# A nanobody on the helices of an Echinococcus heat shock cognate protein

A single phenylalanine was the only aromatic residue at this site on the heat shock cognate protein of Echinococcus granulosus. It lay beside a patch of leucine and methionine, on a helical surface bordered by polar and charged side chains. The binder was a 119-residue nanobody. All structures and outcomes here came from a prediction model, and real binding may differ.

Target sequence: MRNSIAIANDKGRLTEEEIEQIVNAAEKFKQADKKQKSRIEARIVLENCIFSIRRKMKEGEMKQKASEEATKDILTMCETTWKWINTDEDATKEDYDLKRTNLETLVSFLVATQNPHS

Starting nanobody: QVQLVESGGGLVQAGGSLRLSCAASGSIFLTVRAGWYRQAPGKQRELVATIRLAGSTNYADSVKGRFTISRDNAKNTVYLQMNSLKPEDTAVYYCRHLIIPGGVVGDYWGQGTQVTVSS

The predicted pose of the binder on its target:
């Protein structure tokens, strides 16, 4: 009879290769969790960026500084980015960070070029 | 590096139609404004049409009612639908994108596409 129980009960010891495989698998799980956390954090930062911009466009200094045309462009980009967040299944941390950077740059550019001075 | 690729030009009889396309490729992320310009031999380059991010458009008087600019933000592509073409529309057409590639605003031009309208 083949000794499948004896192999499994070979003094209850794992081979060096089996130990190495277990260690490698544990390290892959650790790296995957870290990457997922970073991705989720970047998504939340982008979502908060969108909320902050929308609020500023409704009240305060930015409402007074931005032209009607600039406001439409900024709010359109916020809406497009929000829809992208909720539809793109494969977005990475880098994708979220890039979307945030572009949104912030758009706001700064449009407000700076549309700013009336007294 | 951002590159703009125009297509859709060619030869057409007066009264006909053409649709130009201009796709932005490379590491581009946002087109803030885009437009079409044209230059006939011996003439200065002139504005034809522009479109903003939210869709607001502006047209040269000579093309109002005949040309329509549009954009597809997902493809970073701008279009010019040219109807009721006249021999006077004969020119090289250039697209222009004002783009934010990773936090810096850049101004980019296509290489041009020939449009020829025969009488």
């Amino acid at each position: 009879m083949r000794n499948s129980i004896a192999i499994a009960n070979d003094k209850g010891r794992l081979t060096e290769e089996e130990i190495e495989q277990i260690v490698n698998a544990a390290e892959k799980f650790k790296q995957a969790d870290k990457k997922q956390k970073s991705r989720i954090e970047a998504r939340i930062v982008l979502e908060n960026c969108i909320f902050s911009i929308r609020r500023k466009m409704k009240e305060g200094e930015m409402k007074q500084k931005a032209s009607e045309e600039a406001t439409k462009d900024i709010l359109t980009m916020c809406e497009t980015t929000w829809k992208w967040i909720n539809t793109d299944e494969d977005a990475t941390k880098e994708d979220y960070d890039l979307k945030r950077t572009n949104l912030e740059t758009l706001v700064s550019f449009l407000v700076a070029t549309q700013n009336p001075h007294s | 590096q951002v590159q703009l690729v125009e297509s859709g030009g060619g030869l057409v009889q007066a009264g006909g139609s053409l649709r130009l396309s201009c796709a932005a490729s490379g590491s581009i992320f946002l087109t803030v404004r885009a437009g079409w310009y044209r230059q006939a031999p011996g003439k200065q380059r002139e504005l034809v049409a522009t479109i903003r991010l939210a869709g607001s458009t502006n047209y040269a008087d000579s093309v109002k009612g005949r040309f329509t600019i549009s954009r597809d933000n997902a493809k970073n592509t701008v279009y010019l639908q040219m109807n009721s073409l006249k021999p006077e529309d004969t020119a090289v057409y250039y697209c222009r994108h004002l783009i934010i590639p990773g936090g810096v605003v850049g101004d980019y031009w296509g290489q041009g596409t020939q449009v020829t309208v025969s009488s």

Residues are numbered sequentially along each chain, without an antibody numbering scheme, and all mutations belong to the nanobody. At the start, its CDR1 lay against target Met77, Leu106 and Phe109, CDR2 reached Glu69, Lys72 and Asp73, and CDR3 ran along Asn102, Thr105, Leu106 and Phe109.

## CDR3 and CDR1 along the Asn102 helix

The first mutant, G103Y, replaced a CDR3 glycine that grazed target Thr101, Asn102 and Thr105. Predicted affinity decreased. The tyrosine packed against Thr101, but the nanobody's Val32 lost Phe109, suggesting that the ring shifted the fit.

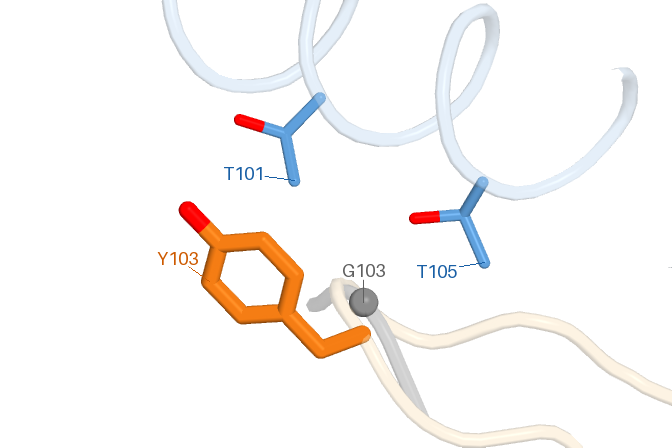
G103Y beside target Thr101 and Thr105, with the old side chain gray, the new one orange and target residues blue. Dashes in these pictures mark polar contacts in a single prediction; the text counts only contacts that most of the models share.

L30I+I100L exchanged isomers at CDR1 Leu30, which touched target Met77 and Leu106, and CDR3 Ile100, which touched Asn102, Thr105 and Leu106. The prediction was essentially unchanged, and the starting design stayed. Ile30 lacked the Leu106 contact and Leu100 the Asn102 contact, but both still packed on the target, which may have sufficed.

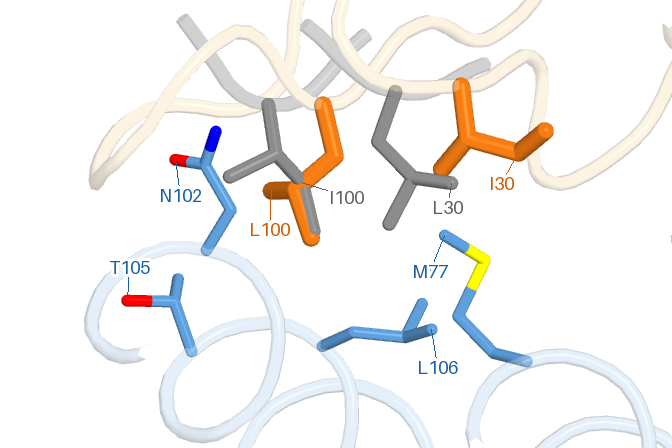
L30I+I100L with target Met77, Asn102, Thr105 and Leu106.

P101A removed a CDR3 proline that had no steady hold on the target. This mutant came out ahead in the prediction and became the best design so far. The alanine only brushed Asn102, while the nanobody's Leu53 gained target Thr76. Releasing the proline's backbone constraint may have let the nanobody settle differently.

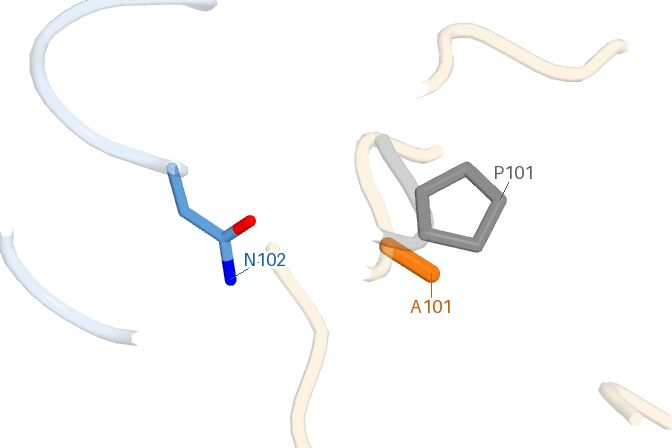
P101A near target Asn102.

V105P changed a CDR3 valine resting on target Phe109. It was inferior by the score and was set aside. The proline kept Phe109 and added Thr105, so the contacts did not explain the decline.

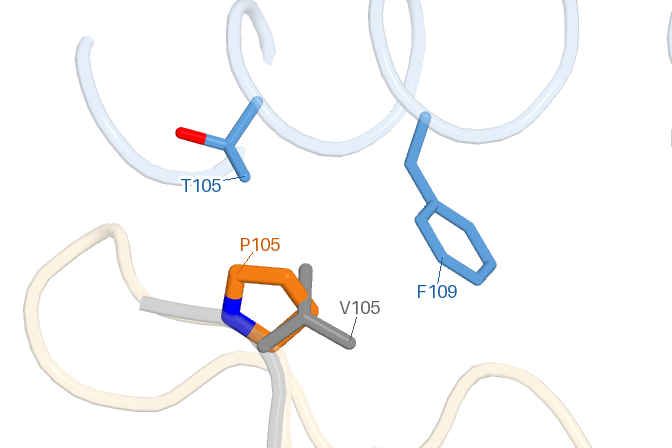
V105P with target Thr105 and Phe109.

I28D+V105P paired that same proline mutation with a change at CDR1 Ile28, which had no lasting target contact. The pair was expected to be a stronger binder, and both mutations were kept. Asp28 packed against target Leu98 and made a backbone hydrogen bond with Asn102, despite lying near the like-charged Asp95. Pro105 again touched Thr105 and Phe109, and the nanobody's Leu30 traded Leu106 for Asn102. Since the proline alone had hurt, the gain pointed to the aspartate, which probably anchored CDR1 at this polar edge.

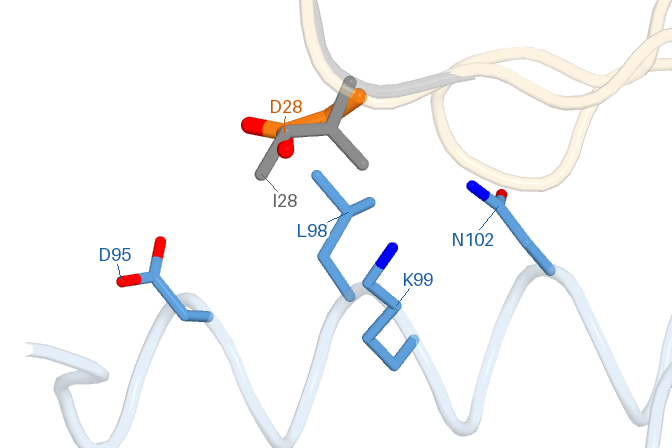
I28D among target Asp95, Leu98, Lys99 and Asn102.

F29Y+G103E altered CDR1 Phe29, which skimmed target Asn102, and Gly103, which by now made backbone hydrogen bonds with Asn102 and Thr105. Predicted affinity fell sharply. Tyr29 found no steady partner, and Glu103 kept only the Thr105 bond. The nanobody's Gly102 also bonded to Thr105, but its Leu30 lost Asn102 and its Leu53 lost Met77 and Leu106. The blame could not be divided, although both mutants at position 103 suggested little tolerance for a large side chain there.

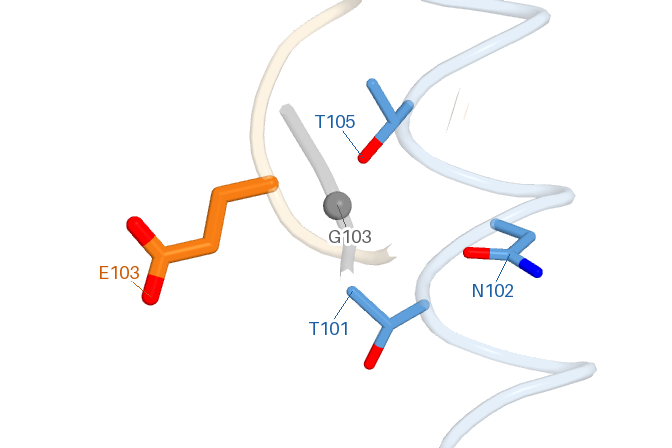
G103E with target Thr101, Asn102 and Thr105.

## CDR2 and the charged borders

S56T added a methyl group to a CDR2 serine that just reached target Glu69. It scored about level with the best design so far and was not kept. The threonine grazed Lys72 instead, apparently too peripheral to matter.

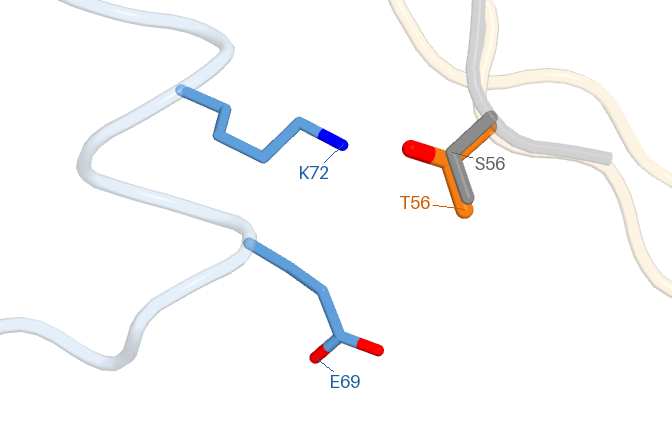
S56T near target Glu69 and Lys72.

D28Y+R52Y replaced Asp28, with its contacts to target Leu98 and Asn102, and CDR2 Arg52, which lay against Glu69 and formed a salt bridge with Asp73. The mutant was expected to be a much weaker binder. The model could not place it with confidence, so no new contacts could be read. Tyrosine cannot supply arginine's positive charge, but either mutation, or both, could have been responsible.

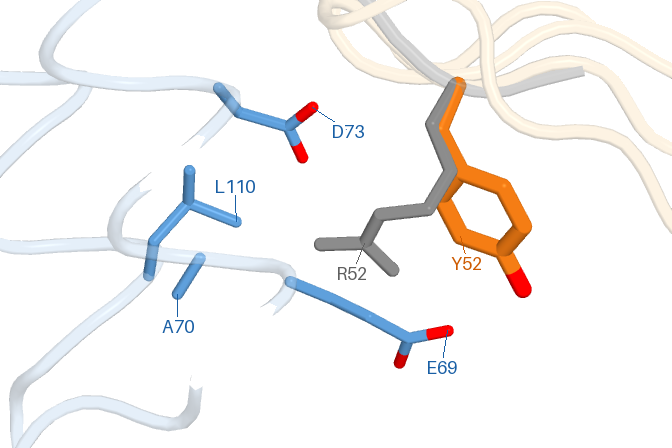
R52Y laid onto the earlier design's pose, with target Glu69, Ala70, Asp73 and Leu110.

## The hydrophobic patch and its rim

G102R put a long, positive side chain on a CDR3 glycine that made a backbone hydrogen bond with target Asn102. Predicted affinity held steady, and the glycine stayed. The arginine preserved the bond and reached target Leu98, so there seemed to be room for it but little to gain.

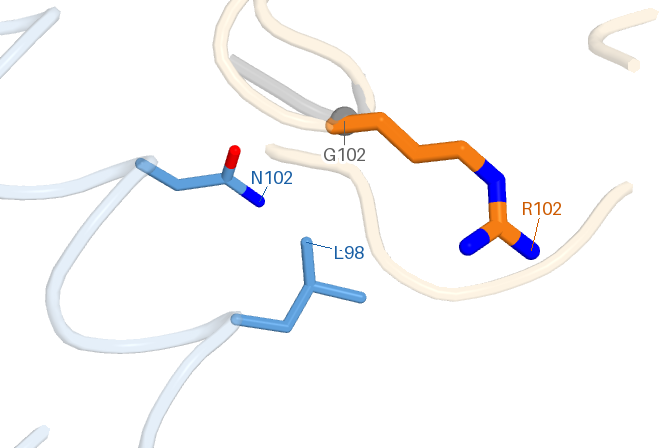
G102R with target Leu98 and Asn102.

L30I+T31I changed CDR1 Leu30, then touching target Met77 and Asn102, and Thr31, which had no steady contact. The mutant was superior by the score and became the best design so far. Ile30 held both contacts and added Leu106, Ile31 still made none, and the nanobody's Asp28 gained a salt bridge with target Lys99. Two β-branched hydrophobic residues may have shaped CDR1 to fit better. Neither could be credited alone, particularly as Ile30 had missed Leu106 in its earlier setting.

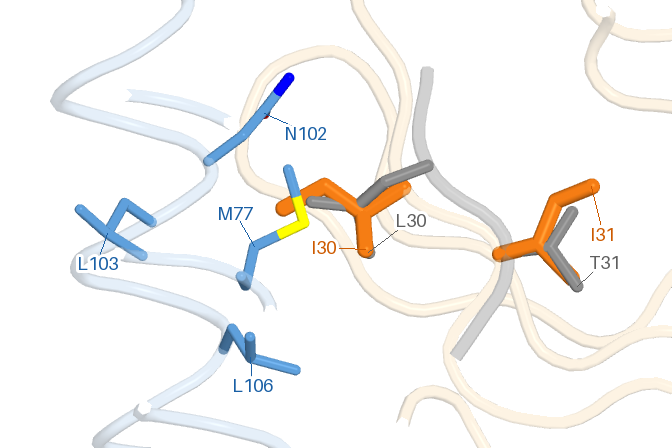
L30I+T31I with target Met77, Asn102, Leu103 and Leu106.

I30T made that contact with target Met77, Asn102 and Leu106 smaller and more polar. It came out behind in the prediction. Threonine retained only Met77, the salt bridges from nanobody Asp28 to Lys99 and from Arg52 to Glu69 were lost, and Leu53 left Thr76. A full-sized hydrophobic side chain here probably helped seat both CDR1 and CDR2.

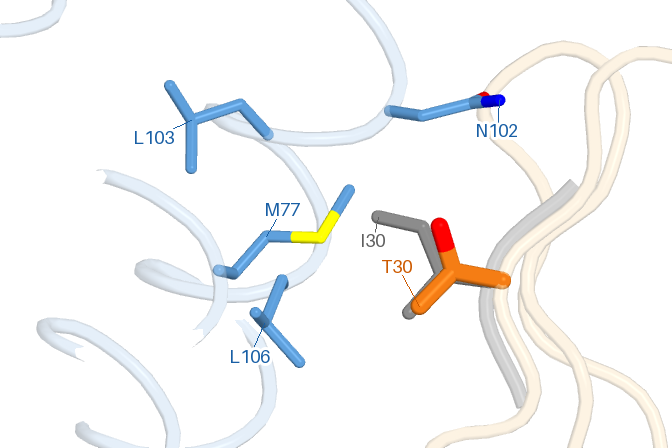
I30T with target Met77, Asn102, Leu103 and Leu106.

## Phe109 and the target's tail

L98K changed the nanobody's own Leu98, a CDR3 residue packed on target Phe109. The score hardly moved, and leucine was retained. Lysine also lay against the ring, presumably using the hydrocarbon part of its side chain.

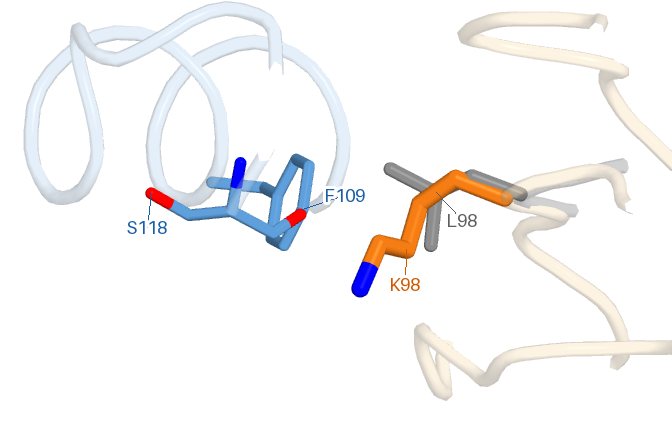
L98K with target Phe109 and Ser118.

R33G stripped away a CDR1 arginine that touched the target's last residue, Ser118, and hydrogen-bonded to its backbone. The mutant was predicted to bind about as well, and was not adopted. Glycine made no steady contact, suggesting that a hold on this probably mobile tail was worth little.

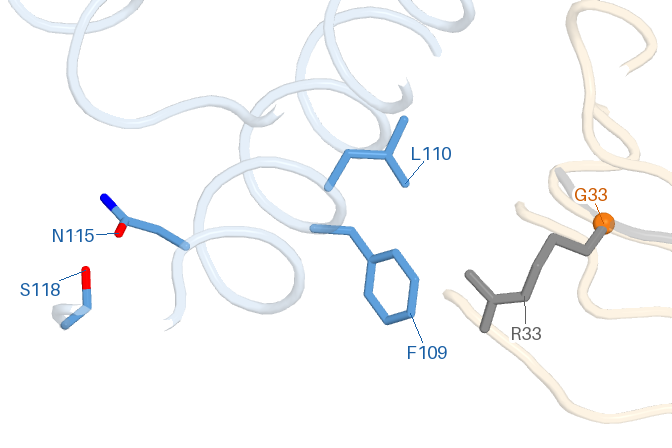
R33G with target Phe109, Leu110, Asn115 and Ser118.

## The CDR3 turn and the Met77 patch

G102D placed a negative charge on the glycine whose backbone bonded to target Asn102. Predicted affinity was much the same, so the best design so far stood. The aspartate only brushed target Leu98 and Asn102, without the bond. With either charge tolerated, this position appeared undemanding.

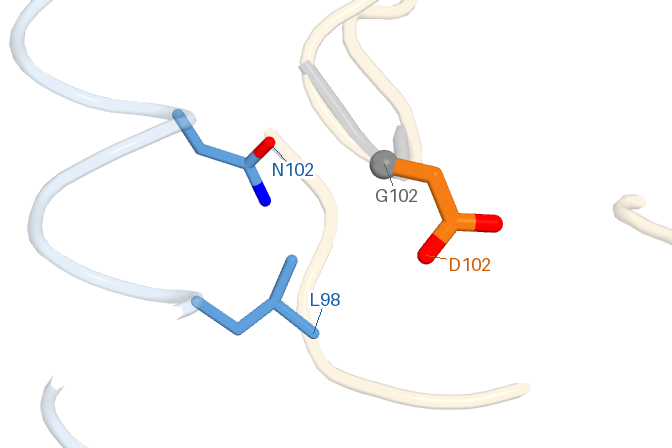
G102D near target Leu98 and Asn102.

A101P+P105A moved the CDR3 proline back to its original position, replacing Ala101, which grazed target Asn102, and Pro105, which packed on Thr105 and Phe109. This mutant was inferior by the score. Pro101 still grazed Asn102, while Ala105 kept only Phe109. The result agreed with the earlier preference for alanine at 101, though the lost Thr105 contact may also have counted.

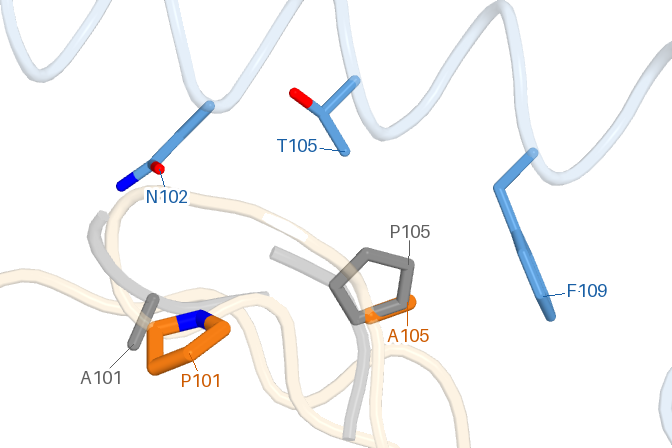
A101P+P105A with target Asn102, Thr105 and Phe109.

I30V+L53Y shortened Ile30, which touched target Met77, Asn102 and Leu106, and enlarged CDR2 Leu53, which touched Asp73, Thr76, Met77 and Leu106. It was expected to be a weaker binder and was dropped. Val30 kept only Met77, and Tyr53 kept everything except Leu106. The nanobody's Ala54 gained Thr76, but Asp28 lost its salt bridge to Lys99. Both mutated positions had let go of Leu106, a plausible cause, although their effects could not be separated.

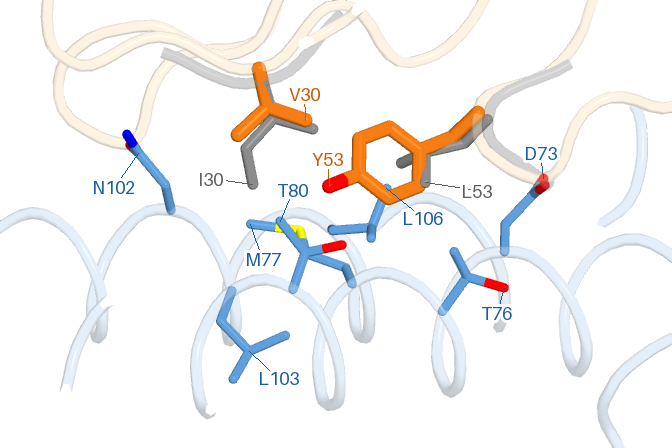
I30V+L53Y with target Asp73, Thr76, Met77, Asn102 and Leu106.

## The assembled interface

The best design overall carried I28D+L30I+T31I+P101A+V105P. It came out far ahead of the start in the prediction, with a confidently modelled interface.

Final nanobody: QVQLVESGGGLVQAGGSLRLSCAASGSDFIIVRAGWYRQAPGKQRELVATIRLAGSTNYADSVKGRFTISRDNAKNTVYLQMNSLKPEDTAVYYCRHLIIAGGVPGDYWGQGTQVTVSS

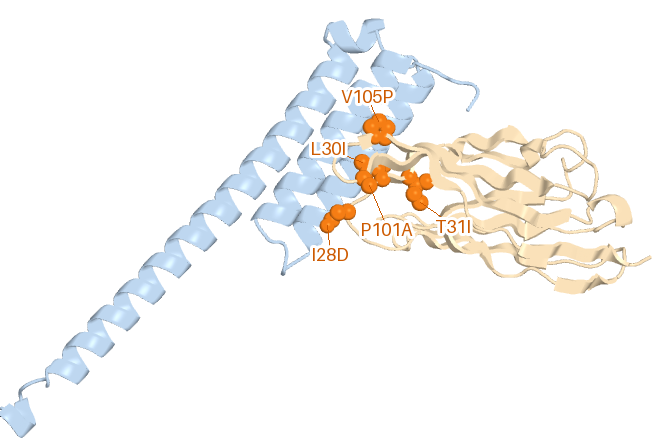
The final complex, with the target pale blue, the nanobody pale orange and the side chains that differ from the start as orange spheres.

The predictions favored aliphatic cover over target Met77 and Leu106, supplied by nanobody Ile30 and Leu53, with Val32 and Ile100 also on Leu106. Target Phe109 was met by nanobody Leu98 and Pro105, though lysine served at 98 and the proline was favored only alongside Asp28. At the borders, the preferred design set Asp28 against target Lys99 and Asn102, and Arg52 against Glu69 and Asp73. In CDR3, the predictions favored alanine at 101 and glycine at 103, whose backbone lay close to target Asn102 and Thr105. Nanobody positions 33, 56 and 102 were indifferent to the mutations tried.

The changes to avoid, by these predictions, were a smaller or polar residue at nanobody position 30, proline at 101 and a large side chain at 103. Tyrosine at 28, 29, 52 or 53 also looked unpromising, although each was tested only with a second mutation.